Substitutions in an antibody Fv against a bacterial DUF3467 domain-containing protein

Target, DUF3467 domain-containing protein (residues unprefixed): MEGYNTSIEYKGATFMIQTQDKGPAFNYIESLIYLSGRLIASKRLNYTAHLEKPNLKEIIQQMVEDLHAEVLDEIVEGKYDKFLE

Starting Fv (heavy chain H:, light chain L:, each numbered sequentially): VH: EVQLLESGGGLVQPGGSLRLSCAASGFTVRDYRMSWVRQAPGKGLEWVSSIRRIGGKTYYADSVKGRFTISRDNSKNTLYLQMNSLRAEDTAVYYCAREKLIIKTGSSDMDVWGQGTTVTVSS VL: QAVLTQPASLSASPGASASLTCTLRSGINVGRDNIYWYQQKPGSPPQYLLRYYSDSLKQQGSGVPSRFSGSKDASANAGILLISGLQSEDEADYYCMIQQGPLSVFGGGTKLTVL

In silico complex, binder last:
Amino acid sequence: MEGYNTSIEYKGATFMIQTQDKGPAFNYIESLIYLSGRLIASKRLNYTAHLEKPNLKEIIQQMVEDLHAEVLDEIVEGKYDKFLE
Amino acid sequence: EVQLLESGGGLVQPGGSLRLSCAASGFTVRDYRMSWVRQAPGKGLEWVSSIRRIGGKTYYADSVKGRFTISRDNSKNTLYLQMNSLRAEDTAVYYCAREKLIIKTGSSDMDVWGQGTTVTVSS
Amino acid sequence: QAVLTQPASLSASPGASASLTCTLRSGINVGRDNIYWYQQKPGSPPQYLLRYYSDSLKQQGSGVPSRFSGSKDASANAGILLISGLQSEDEADYYCMIQQGPLSVFGGGTKLTVL
């Protein structure tokens, strides 16, 4: 299952975002948001409701991509600006 | 070639409704944040509404909140603006615009604009 | 009080430079915002010119001549669009914009006349 790791330059600071599936022991995907090496936030999306679907792998991959893109959008929209002090 | 084409403008009475469309070609609307921006006659630009590329979260200017609804149909590659409870001050040219996220520099550039469609609200 | 304030008009001669200001409301720090600039010619939609945050974090729009540049005046709490070597086709309305969270806010615009 493919994970994503992106660095974005926003308002003079470097954010790093790591998003991945945590696997069948946990049944969620997780995005970790770092600023200057410090973890400032995390988000999780559970996929237990999809476990019986025949296209589960495709669903999980789409959820990882979507969560990763959403976090990038939230950074640019200023959701984490309070950490830029 | 990347293009945006608005339609659906016209004359409507106060309290009326109108639905604007913005047909996109040369790119997929799902991949971009999309916006409506309006310009009243002889006036400046006013941002109206935006929709996120992922999850479809929507945002509105206070002046239209509760009356206007932005949406898109990815199968038709089209952005919409449903306008209800129209007022004289909603009279404007309405533009749709594409916003390109620039990861390296953390910005969201309105890089492609449509030609505009005119809405006139008058009794 | 308006979020962004631009002078209504400005005149300059061909070949000269024009400095267009975009002043942010008290409580909004120009040093912490991207300042976007758009050009609009009569009868046409706006066109993206450039975005300026700092000399190391800026972007020129596709096909926009290098004689258009951005800067900031921290003491005036203002973004600045500099147009050097003015040409007759630069006669247009110019709008600045910032993002306040997920919301976009435009200035009132400056009409630049090239005489």

All structures and binding effects here were predicted by computation, and none was measured.

Step 1. H:G55S replaced a CDR-H2 glycine that had no stable contact with the target. The variant was predicted to come out ahead of the starting design and became the template, the best design so far. The serine hydrogen-bonded to E70 on a target helix, which probably outweighed the loss of packing between H:I54 and A69.

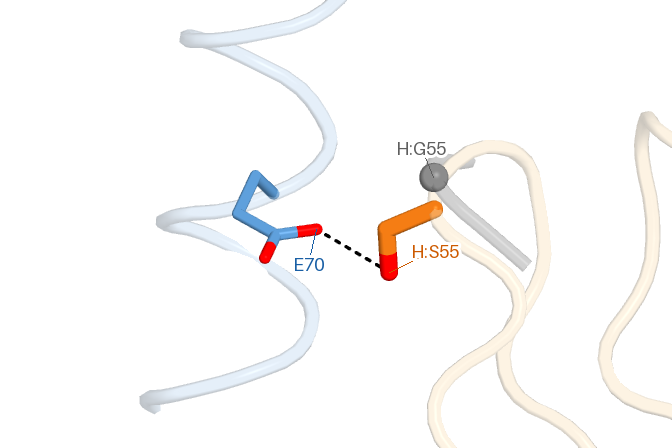
H:G55S beside E70, with the old side chain gray, the new one orange and target residues blue. Only one of the repeated predictions is pictured each time, with dashes for its possible hydrogen bonds; the text counts only contacts that most of the models share.

Step 2. L:R32D/L:P102S changed a CDR-L1 arginine with a backbone hydrogen bond to K11 and a CDR-L3 proline resting against E77. When introduced, the pair severely impaired predicted binding and was dropped. No reliable complex was obtained. Added negative charge may have suited this acidic target poorly, or the loop may have needed proline's rigidity.

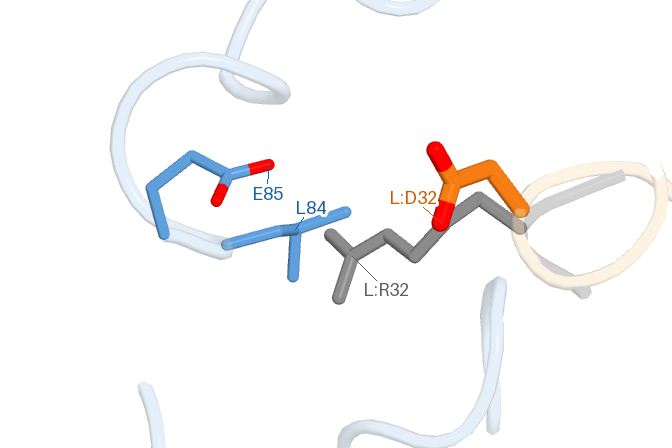
L:R32D near L84 and E85, overlaid on the template's pose.

Step 3. H:S55V removed the hydroxyl that bonded to E70. The valine variant was modelled to bind about as tightly as the template, which was kept. Valine only grazed E70, suggesting that the hydrogen bond was dispensable and that simply replacing a flexible glycine may have helped in step 1.

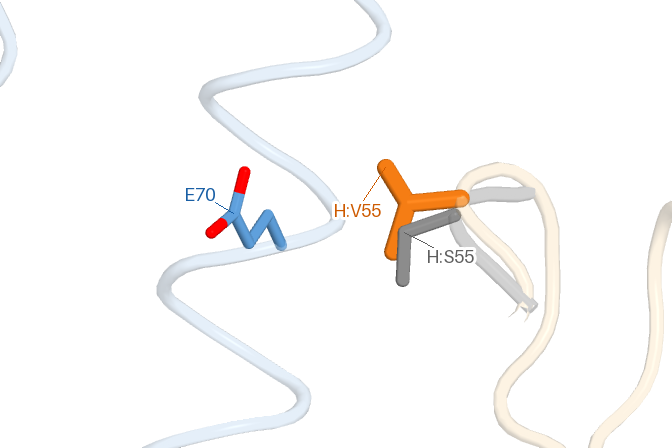
H:S55V beside E70.

Step 4. H:R30S/L:P102L replaced a CDR-H1 arginine, salt-bridged to D66 in the template, and the proline against E77. The predicted change in binding was a large decrease, and neither substitution was retained. The Fv could not be placed with confidence, so a lost charge pair and a disturbed CDR-L3 both remained possible causes.

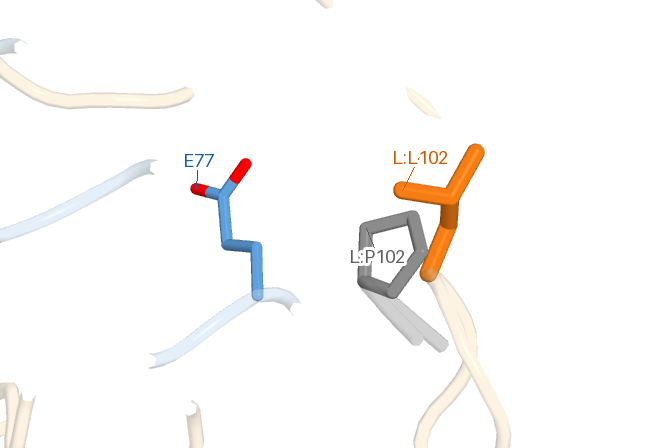
L:P102L near E77, overlaid on the template's pose.

Step 5. L:R32L/L:L57Y altered the arginine bonded to K11 and a CDR-L2 leucine lying against E9. Modelled binding suffered badly, and the template stood. L:L32 kept the backbone bond, while the tyrosine lay along E9, Y10, K11 and G12 and hydrogen-bonded to the K11 backbone. However, H:Y59 lost E77 and H:I103 lost L72, so accommodating the ring may have displaced the heavy chain.

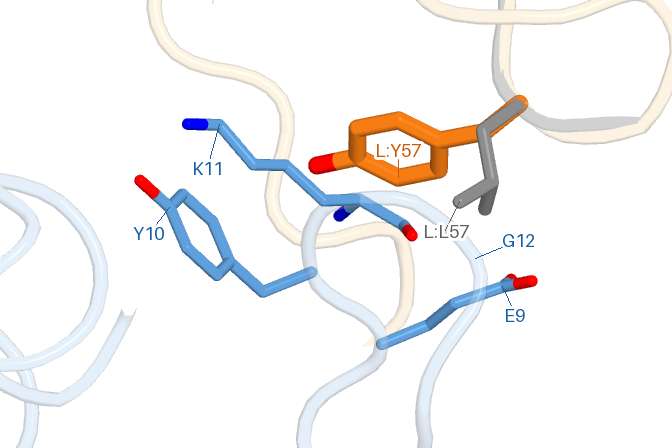
L:L57Y with E9, Y10, K11 and G12, the template overlaid on the variant's pose.

Step 6. H:I103A/L:G101R shortened a CDR-H3 isoleucine packed against I8 and L72 and replaced a CDR-L3 glycine that brushed E77. The pair was predicted to fall far behind the template and was discarded. Alanine scarcely reached I8 and E9, while arginine lay against E77 and G78 and bonded to the G78 backbone. These additions perhaps could not offset the lost hydrophobic packing.

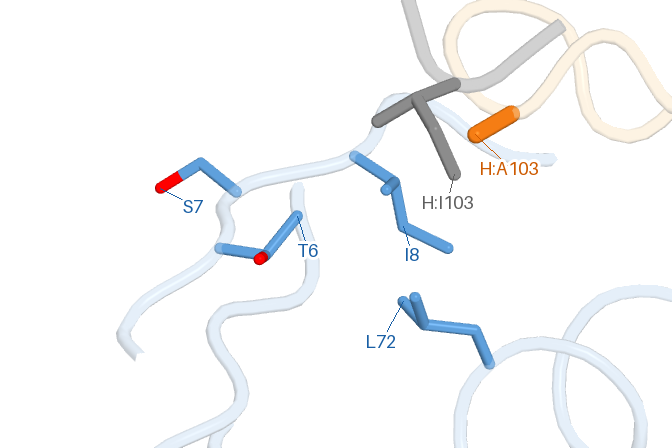
H:I103A with T6, S7, I8 and L72.

Step 7. H:I103Y put an aromatic ring where isoleucine met I8 and L72. It had no appreciable effect on predicted binding, so isoleucine stayed. Tyrosine contacted T6 and L72, and its backbone hydrogen-bonded to that of E9. The site appeared to accept different shapes of large, mostly nonpolar side chain.

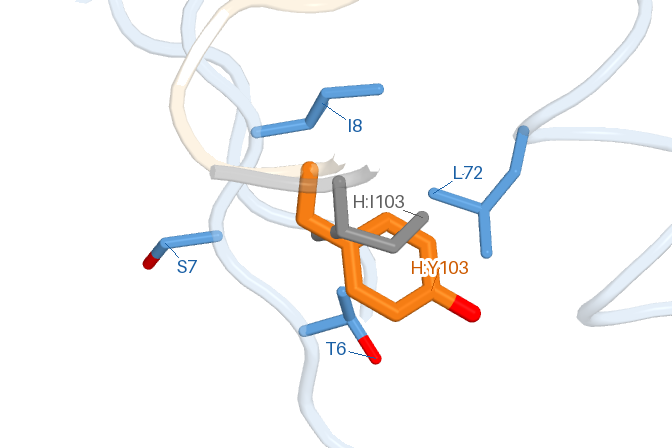
H:I103Y with T6, S7, I8 and L72.

Step 8. L:R32G/L:D33F changed neighbours that held K11 through a backbone hydrogen bond and a salt bridge, respectively. This sequence was computed to bind far more loosely and was set aside. It gave no dependable structure. Phenylalanine could not have paired with the lysine's charge, and glycine may also have loosened the loop.

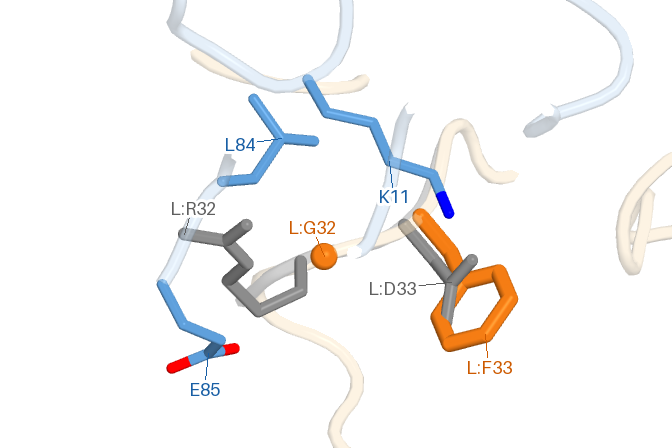
L:R32G/L:D33F near K11, L84 and E85, overlaid on the template's pose.

Step 9. H:I103R/L:Y53L replaced the isoleucine on I8 and L72 and a CDR-L2 tyrosine that covered K11 and G12 and bonded to the K11 backbone. The computed result was a steep drop in binding, leaving the template unchanged. The binding geometry was uncertain. Placing a charge against nonpolar residues and removing the tyrosine's ring and hydroxyl were both plausible costs.

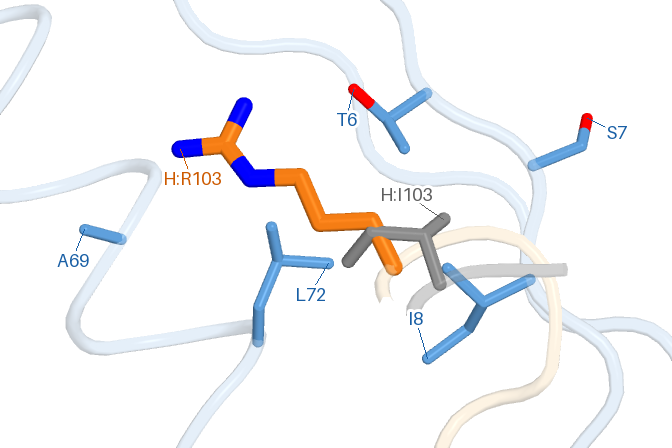
H:I103R with T6, S7, I8, A69 and L72.

Step 10. H:I54S/L:R32M exchanged a CDR-H2 isoleucine touching D66 and the arginine bonded to K11. Predicted binding suffered heavily, and the pair was not kept. Serine still touched D66, methionine preserved the backbone bond, and H:I103 gained packing with T6. The contacts did not explain the decline.

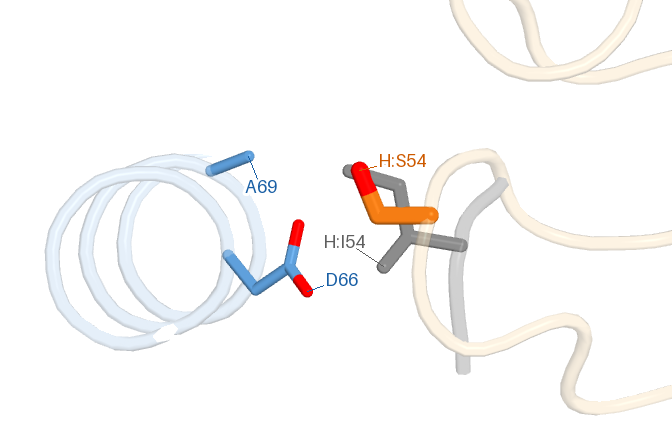
H:I54S beside D66 and A69.

Step 11. L:R32F changed only the arginine bonded to K11. The modelled interface was about as good as that of the template, which remained in use. The backbone bond persisted, as it had with leucine and methionine. Arginine's charge thus seemed unnecessary, which cast suspicion on the accompanying substitutions in steps 5 and 10 without isolating them.

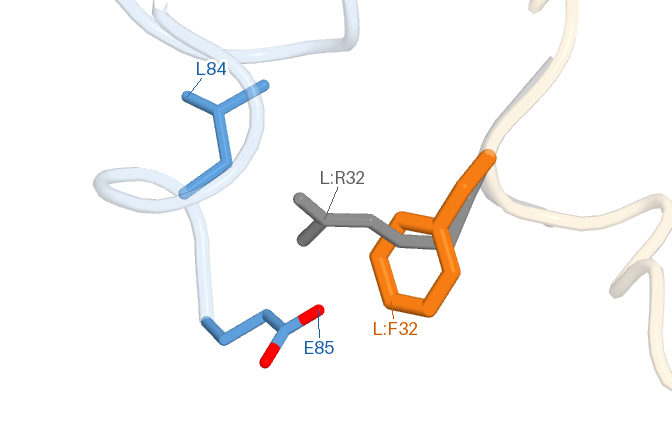
L:R32F near L84 and E85.

Step 12. H:T105Y/L:D33E replaced a CDR-H3 threonine that skimmed E9 and lengthened the acid paired with K11. The variant came out ahead in the prediction and became the template. Tyrosine likewise only skimmed E9, and glutamate kept the salt bridge. The longer acid may have reached K11 more comfortably, but the contacts singled out neither substitution.

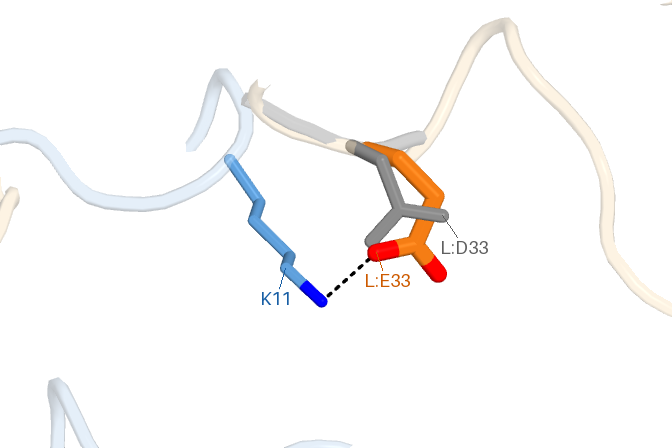
L:D33E beside K11.

Step 13. H:I103E/L:E33H changed the isoleucine, now packed against I8, and the glutamate paired with K11. Together they greatly impaired modelled binding and were rejected. No trustworthy complex emerged. An acid probably suited the nonpolar patch poorly, and histidine lacked the negative charge to complement K11.

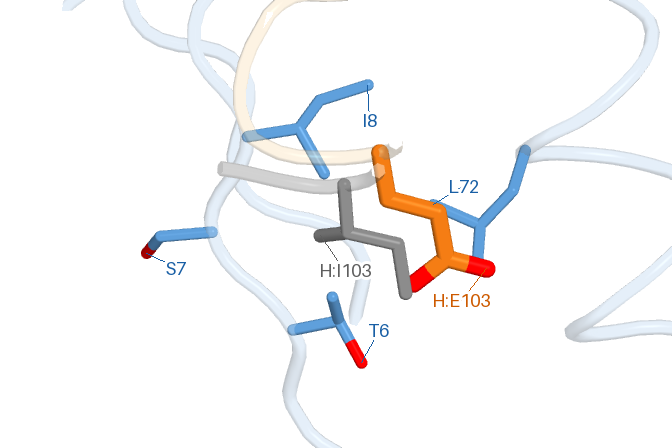
H:I103E with T6, S7, I8 and L72.

Step 14. H:R30L removed the arginine salt-bridged to D66. The sequence was predicted to bind more loosely, so arginine was retained. Leucine found no lasting contact, and the bridge from H:R52 to E70 also disappeared. The D66 pairing may have helped align the heavy chain along the acidic helix.

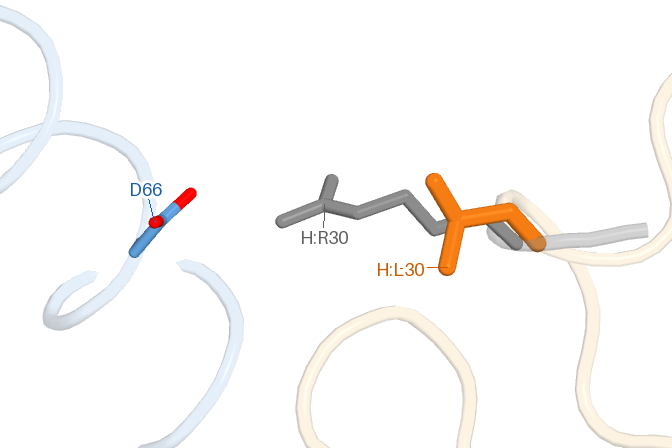
H:R30L beside D66.

Step 15. H:R53W/L:E33D replaced a CDR-H2 arginine that packed and salt-bridged with D73, and returned the partner of K11 to aspartate. Computed binding decreased sharply, and the template was kept. The variant had no well-defined placement. Since earlier templates had tolerated aspartate, exchanging the D73 charge pair for a bulky ring was probably the larger cost.

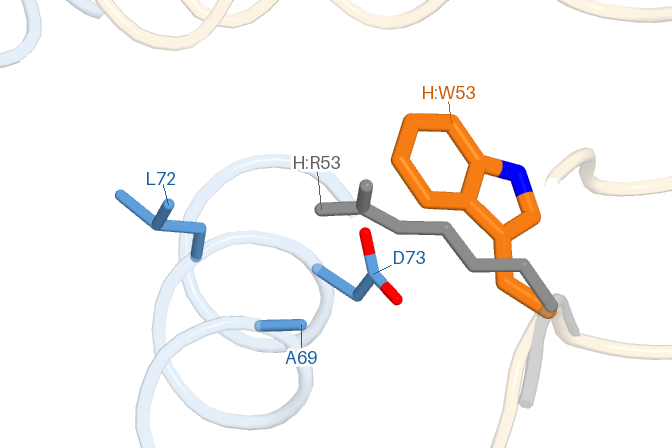
H:R53W near A69, L72 and D73, overlaid on the template's pose.

Step 16. H:S108L enlarged a CDR-H3 serine that had no consistent target contact. Predicted binding improved, and the variant became the template. Leucine settled against V76, which H:L101 also contacted, and probably helped by burying more of that nonpolar side chain.

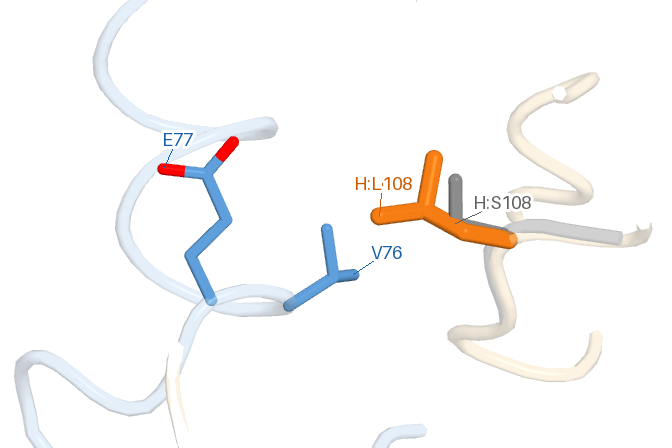
H:S108L beside V76 and E77.

Step 17. H:L101D put an acid in place of the original CDR-H3 leucine on V76. The modelled interface was far worse, and leucine stayed. Aspartate held no stable contact, and the H:R52 bridge to E70, H:R53 packing against D73 and H:Y59 bond to E77 were lost. H:R30 and H:I54 gained contacts with E65, and H:I54 with A69. Lost hydrophobic packing and repulsion from nearby acids may have shifted the Fv along the helix.

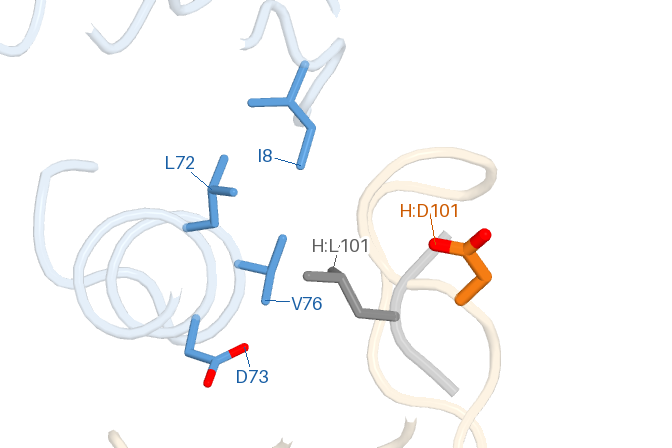
H:L101D with I8, L72, D73 and V76.

Step 18. H:I54L/H:G106K changed the isoleucine on D66 and a CDR-H3 glycine whose backbone bonded to that of E9. The pair was predicted to finish far behind the template and was dropped. Leucine only brushed D66 and A69. Lysine lay against I8 and E9 without the backbone bond, and H:I103 lost I8. Crowding at the target strand was a plausible cause, though H:I54L may have contributed.

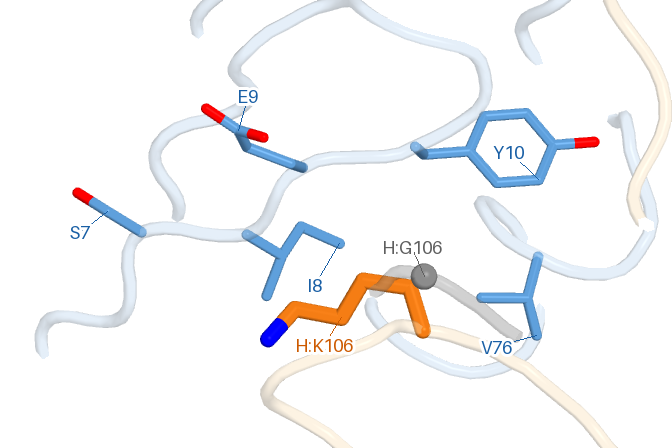
H:G106K with S7, I8, E9, Y10 and V76.

The best design was the template from step 16, carrying H:G55S/H:T105Y/H:S108L/L:D33E. Its interface was modelled with confidence, and it was predicted to bind far better than the start.

Final Fv: VH: EVQLLESGGGLVQPGGSLRLSCAASGFTVRDYRMSWVRQAPGKGLEWVSSIRRISGKTYYADSVKGRFTISRDNSKNTLYLQMNSLRAEDTAVYYCAREKLIIKYGSLDMDVWGQGTTVTVSS VL: QAVLTQPASLSASPGASASLTCTLRSGINVGRENIYWYQQKPGSPPQYLLRYYSDSLKQQGSGVPSRFSGSKDASANAGILLISGLQSEDEADYYCMIQQGPLSVFGGGTKLTVL

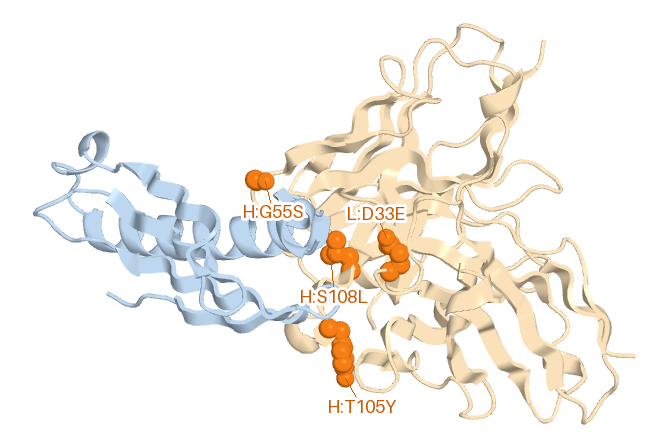
The final complex, with the target pale blue, the binder pale orange and side chains differing from the start as orange spheres.

The predictions favored a binder that met the target's acidic helix with positive charge: H:R30 at D66, H:R52 at E70 and E77, H:R53 at D73 and H:R33 at E77. H:Y59 and L:P102 also held E77, and H:I54 lay against D66. The neighbouring nonpolar surface called for hydrophobic side chains, with H:L101 and H:L108 on V76 and isoleucine or tyrosine at H:103. Along the target strand and loop, the preferred designs kept H:G106 bonded to the E9 backbone, L:Y53 over K11 and G12, and an acid at L:33 facing K11. Glutamate there ranked higher in combination with H:T105Y.

There was latitude at H:55, where serine and valine were comparable, and at L:32, which accepted phenylalanine. The clearest things to avoid were an acid at H:101 and loss of the H:R30 salt bridge. With less certainty, because the substitutions came in pairs, the predictions also disfavored small or charged residues at H:103, a long side chain at H:106, removal of the L:33 acid, and replacement of H:R53, H:I54, L:Y53, L:L57 or L:P102.